# A minibinder on a helix-turn-helix regulator

The binder covered a mostly helical surface of a helix-turn-helix transcriptional regulator from Hymenobacter, where aromatic and aliphatic side chains lay among arginines, histidines and small polar residues.

Target sequence: MLYIKHMVCARGIRVVRQELEGLGLQVLDVRLGAATVAGPAEAVDWPRVRAALEAARFALLETWHQTLVERVSGAVNRRLRQPGEVLRHRAFGAAVAQELGLSYPQLSAAFARLGTGQTLAGFLLGERLAYAQELLASSDLGVGLIARRLGYSSLAHFSGQFRRLTRCSPSTYRRLQQAEVGLD

The starting binder, 66 residues long: QKLSEEELEKIAKIFSELYNEVKDLDSDEARKKMWKKLKKNKDKLSEDAYKILVREFLDFYIHDFA

The predicted pose of the binder on its target:
Amino acid sequence: MLYIKHMVCARGIRVVRQELEGLGLQVLDVRLGAATVAGPAEAVDWPRVRAALEAARFALLETWHQTLVERVSGAVNRRLRQPGEVLRHRAFGAAVAQELGLSYPQLSAAFARLGTGQTLAGFLLGERLAYAQELLASSDLGVGLIARRLGYSSLAHFSGQFRRLTRCSPSTYRRLQQAEVGLD
Amino acid sequence: QKLSEEELEKIAKIFSELYNEVKDLDSDEARKKMWKKLKKNKDKLSEDAYKILVREFLDFYIHDFA
């Protein structure tokens, strides 16, 4: 998993995918702040990857920063996928921090020291929306049920936040993604 | 947007105080207190440090609106 500074919108996701594929990497996934490539880490030409990302005005996180982000991402993804646990966003963030042995302000401070320009809350939102996109593309769960599962108190708030960050509504996203898969 | 260790620690302290002041408040009261704290600290921080603090506050507050 590569953690990438300044990849904070859908355009950035597309550019990063293009850069990594242009280097010959098999890109498995790209989402806000992260990319997954196939193969062992030692097979990757890290200096070349770093140079390409920097030329496109992104940045690869240092290895020890990546460890913190990996621990947070792992905790977030596990909790989002637990069927019996639905926490409002403030309580969700506190639970993620507690799993890492930190208070929420302590984890927030550690995230600020990364120097990425992304806040902890912004990172949690990005992970939440990536899971929402996955559910929209791969299931028939109602948009309202998805919103509730992700800790939103109303569909309107979920839809608004989704649109602000992804540039389309949840329903439109589902229709386009499932139509595209059906054409294959 | 590299900040000194002193600025990073100051931001962390302000956010920690704000978090503890608002964690048990409803969203409207939390929002008002967060903005009051931000205004109080605006002149005490560099422009870059203040922007980071405002962004943490907005991201924290926006996510709690759900």

Every structure was computed, and each substitution's effect was judged from a model's rating of the predicted interface, not from measurement. Each candidate was built on, and compared with, the best design so far, called the incumbent. Substituted positions always belong to the binder.

## Helix 1 and the tip of helix 3

The first candidate carried E9M in helix 1, where the glutamate only grazed the target's R113. It scored below the incumbent, and the model could not place it with confidence. Losing a negative charge near an arginine might have mattered, but so faint a contact hardly explained the drop.

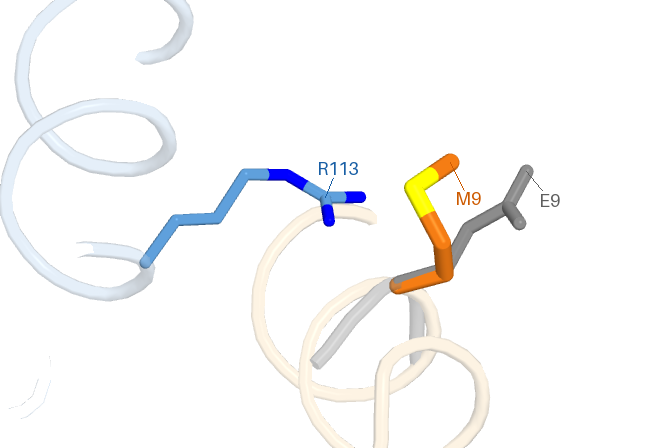
E9M laid onto the earlier pose near target R113, with the old side chain gray, the new one orange and target residues blue. The close-ups each come from a single predicted structure, whose polar contacts are dashed; the description keeps to bonds found in a majority of the models.

D64H, at the end of helix 3, replaced an aspartate that lay against the target's R90 and formed a salt bridge with it. This candidate scored far above the incumbent and took its place. H64 still rested on R90, binder F65 joined it there, and binder H63 reached the target's L124. An arginine's flat guanidinium group can stack with rings, so packing may have suited R90 better than charge pairing did.

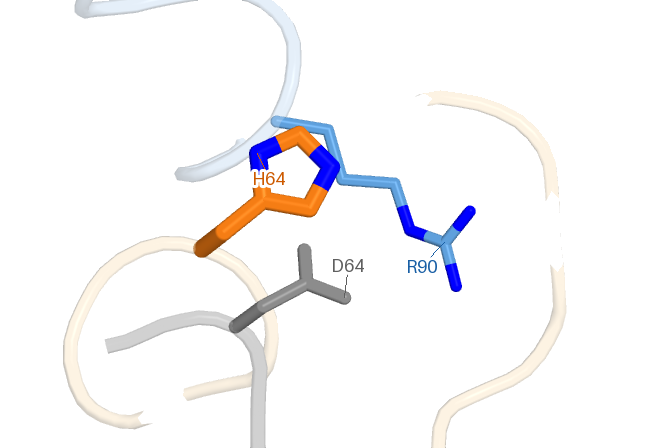
D64H beside target R90.

One candidate combined E5D, F15E, L25M and E56I. On the target, E5 had formed a salt bridge with R113, F15 had lain against Y104 and P105, and L25 had made a backbone hydrogen bond to R90. E56 had hydrogen-bonded to S108 and touched T119. The set came out far behind in the prediction, with no reliable pose. Putting a charge against two rings at position 15 was a plausible cause, though no substitution could be singled out.

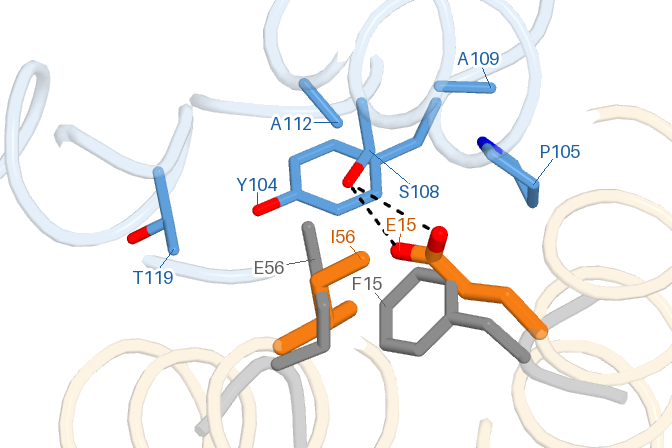
F15E and E56I with target Y104, P105, S108, A109, A112 and T119.

Y19L changed a helix 1 tyrosine that rested on the target's Y104 and P105. The result scored below the incumbent. Leucine kept P105 but lost Y104, and the binder shifted, bringing its L8 and I11 onto target A109 while its L25 lost the hydrogen bond to R90. The tyrosine's longer, flatter side chain had probably helped hold helix 1 in position.

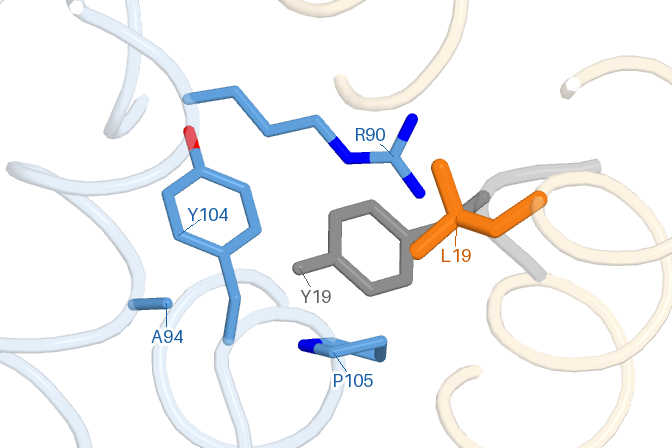
Y19L with target R90, A94, Y104 and P105.

## Helix 3 and the rim of the site

In helix 3, I62L altered a residue whose backbone hydrogen-bonded to the target's Q161. The prediction was about level, and the incumbent stayed. Leucine only brushed Q161, suggesting that this bond contributed little.

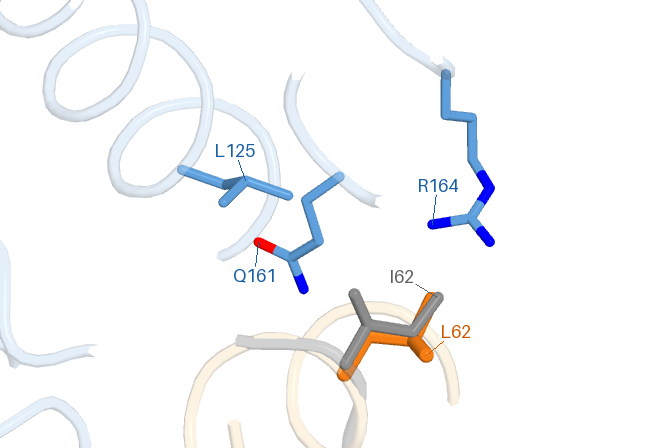
I62L near target L125, Q161 and R164.

E56D shortened the glutamate that hydrogen-bonded to target S108 and leaned on T119. This candidate came out behind. Aspartate no longer reached S108 and scarcely met T119. With one methylene fewer, it may have left a charge at the interface with neither a partner nor useful packing.

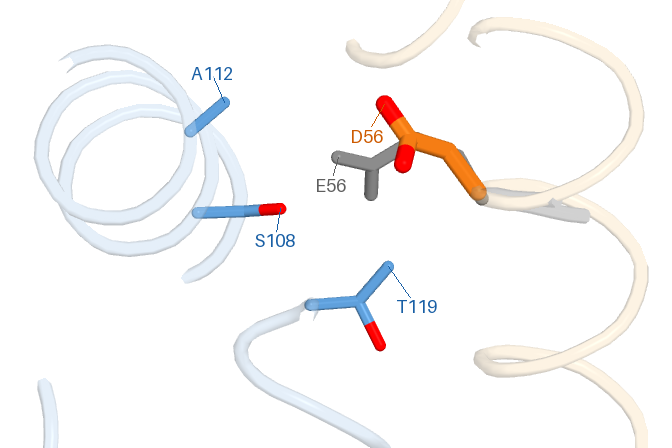
E56D with target S108, A112 and T119.

In the loop after helix 1, K23R exchanged a lysine that had only marginal contact with the target's R90. Little changed in the prediction, and the substitution was not kept. Arginine was just as peripheral, so either positive side chain seemed tolerable.

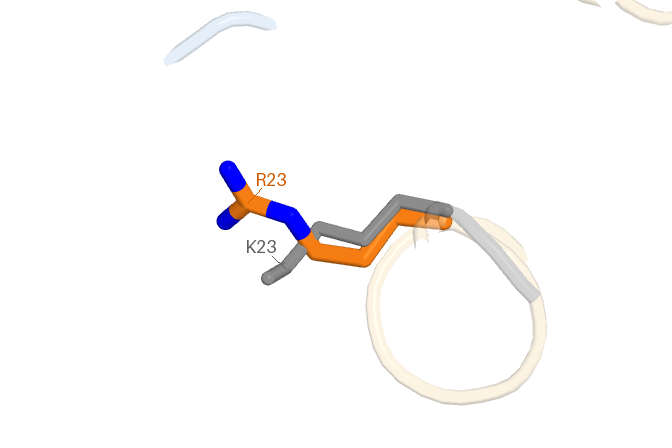
K23R, with no target residue close enough to be drawn.

E9T returned to the glutamate that skimmed target R113. The candidate scored about even with the incumbent, which remained. Threonine made a hydrogen bond to R113, but such bonds at an exposed edge compete with water and often add little. The charge at position 9 thus seemed dispensable, leaving the methionine result unexplained.

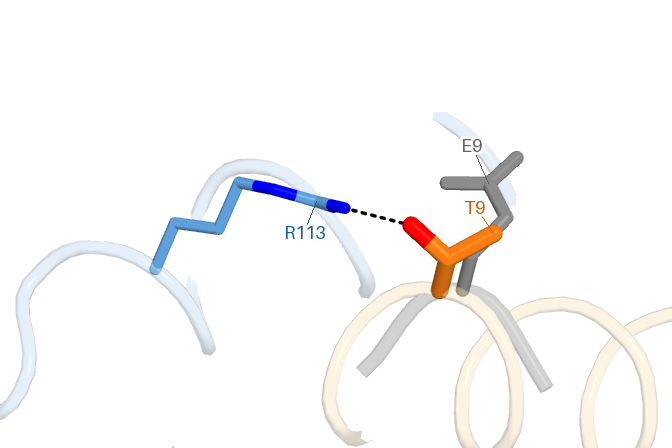
E9T beside target R113.

R55K replaced a helix 3 arginine lying against the target's T119. Neither design came out clearly ahead, so arginine stayed. Lysine made the same contact, probably because both side chains offer a long aliphatic stem.

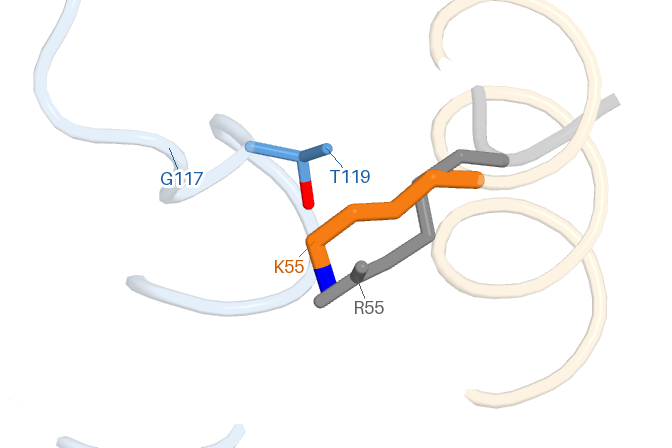
R55K near target G117 and T119.

## The face of helix 3 and the neighboring loop

D59T changed an aspartate that both touched and hydrogen-bonded to target T119. It scored far below the incumbent. Threonine kept both interactions, so the contacts did not account for the loss. The missing charge may have mattered, as may the poorer fit of a beta-branched residue in a helix.

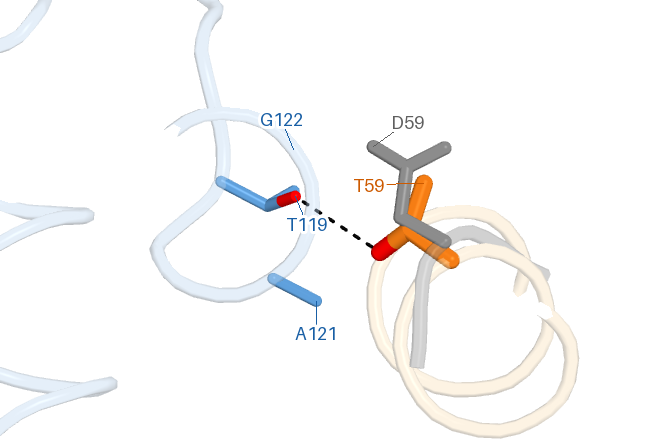
D59T with target T119, A121 and G122.

H63L replaced a histidine that touched the target's H89, L124 and L125 and made a backbone hydrogen bond to H89. The candidate came out far ahead in the prediction and became the incumbent. Leucine nestled among target F92, Y104, A121, L124 and L125, while binder I62 gained contact with L125. This largely hydrophobic pocket probably preferred leucine because burying histidine strips water from its polar ring nitrogens.

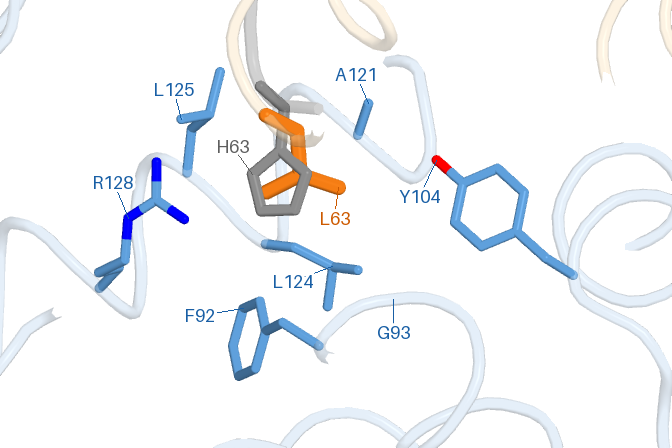
H63L among target F92, G93, Y104, A121, L124, L125 and R128.

F60L swapped out a phenylalanine resting on the target's Y104. The prediction put it far behind. Leucine still touched Y104, but binder L63 lost target F92 and binder I62 lost target L125. A broad aromatic ring at position 60 may have helped seat this whole stretch of helix.

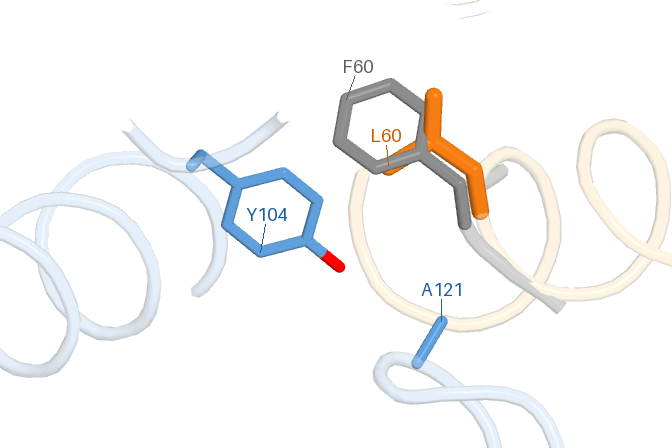
F60L beside target Y104 and A121.

L25I altered the loop residue whose backbone hydrogen-bonded to target R90. It scored much like the incumbent and was not carried forward. The bond survived, as was reasonable for an interaction that did not use the side chain.

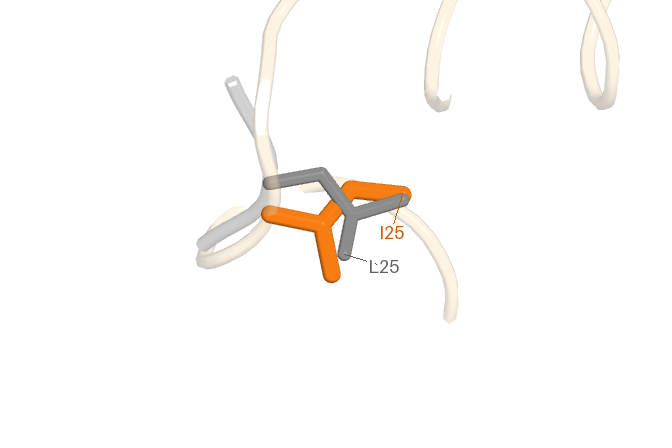
L25I, with no target residue near enough to be shown.

## Across helices 1 to 3

L8H, I52F, F60W and I62M arrived together. On the target, L8 had touched R113, F60 had rested on Y104, and I62 had met L125 and Q161, whereas I52 had no steady partner. The combination scored above the incumbent, and all four were kept.

H8 now touched target A112 as well as R113, and F52 reached A112 and T119. W60 stayed on Y104, while M62 lay against L125 and made a backbone hydrogen bond to Q161. Larger rings may have covered more of the target, but the gain could not be assigned to any one substitution.

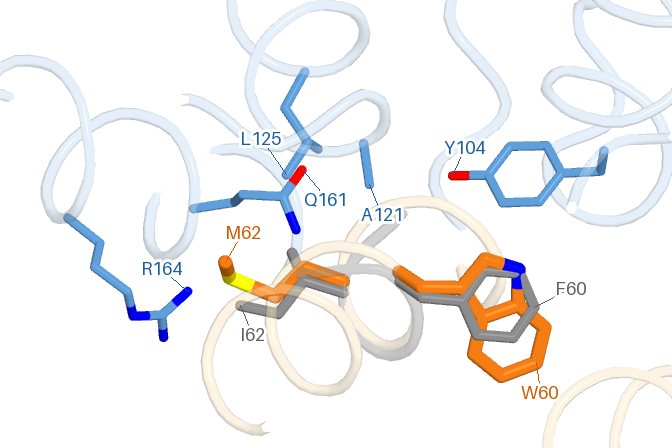
I62M and F60W with target Y104, A121, L125, Q161 and R164.

Another candidate joined Y19Q, S27Q, E56L and H64T. Y19 had lain on target Y104 and P105, and E56 had engaged S108 and T119. S27, in helix 2, had just grazed target R90, whereas H64 had packed against it and hydrogen-bonded to its backbone. This set scored far below the incumbent, and its placement was uncertain. Removing the rings at 19 and 64 fitted the earlier evidence as a cause, although neither change was isolated.

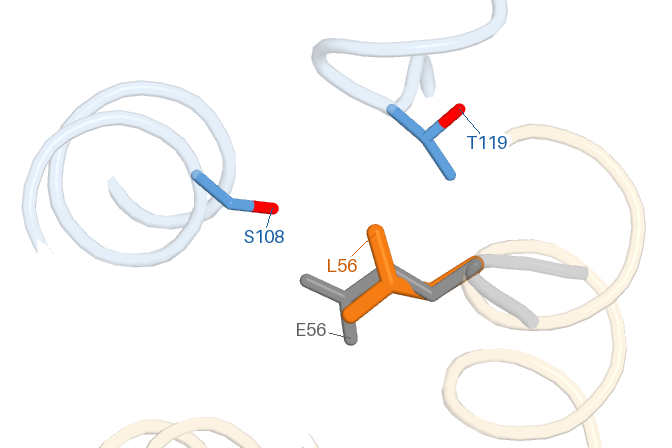
E56L laid onto the earlier pose beside target S108 and T119.

E56I, now on its own, removed the glutamate that hydrogen-bonded to target S108 and touched T119. The prediction was essentially unchanged, so glutamate was retained. Isoleucine kept the T119 contact, and binder F15 gained one with S108. The hydrogen bond therefore appeared replaceable in this background, and aspartate's earlier trouble may have come from poor packing or a misplaced charge.

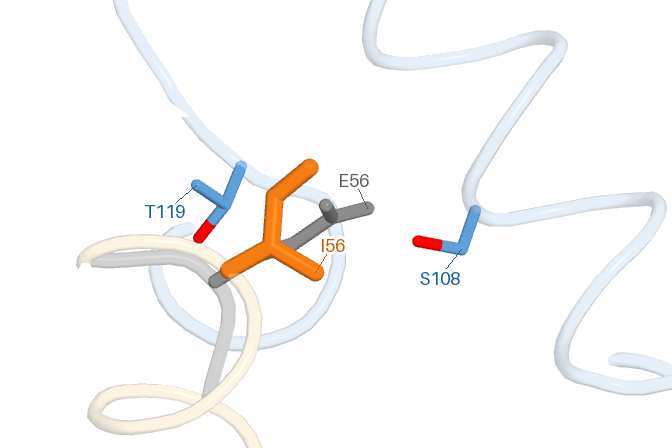
E56I beside target S108 and T119.

## The whole interface

The best design carried D64H, H63L and the group of L8H, I52F, F60W and I62M. It scored far above the start, with a confidently predicted interface.

Its sequence: QKLSEEEHEKIAKIFSELYNEVKDLDSDEARKKMWKKLKKNKDKLSEDAYKFLVREFLDWYMLHFA

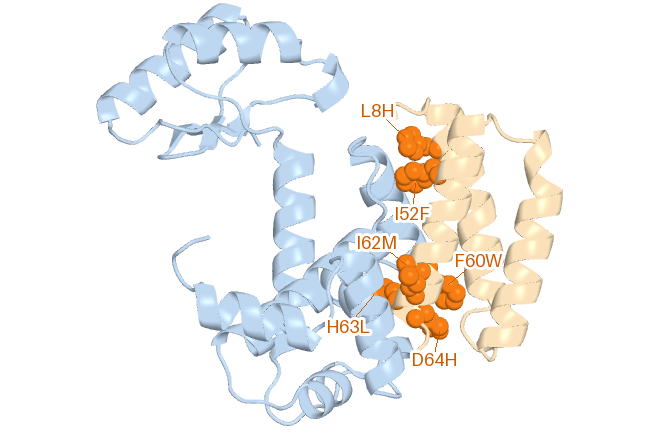
The final complex, with the target pale blue, the binder pale orange and side chains that differ from the start as orange spheres.

The predictions favored a binder anchored by helix 3, with leucine at 63 in the pocket formed by target F92, A121, L124 and L125, and histidine rather than aspartate at 64 against R90. They favored aromatic rings at binder positions 19 and 60 around target Y104, where F15 also sat, and aspartate at 59 beside target T119. H8, F52, W60 and M62 were supported only as a group.

Conservative substitutions at binder positions 23, 25, 55 and 62 made little predicted difference, and position 56 accepted glutamate or isoleucine. The changes to avoid were leucine at 19 or 60, threonine at 59, aspartate at 56 and methionine at 9. Overall, the predictions rewarded hydrophobic and ring packing more consistently than polar contacts at the rim.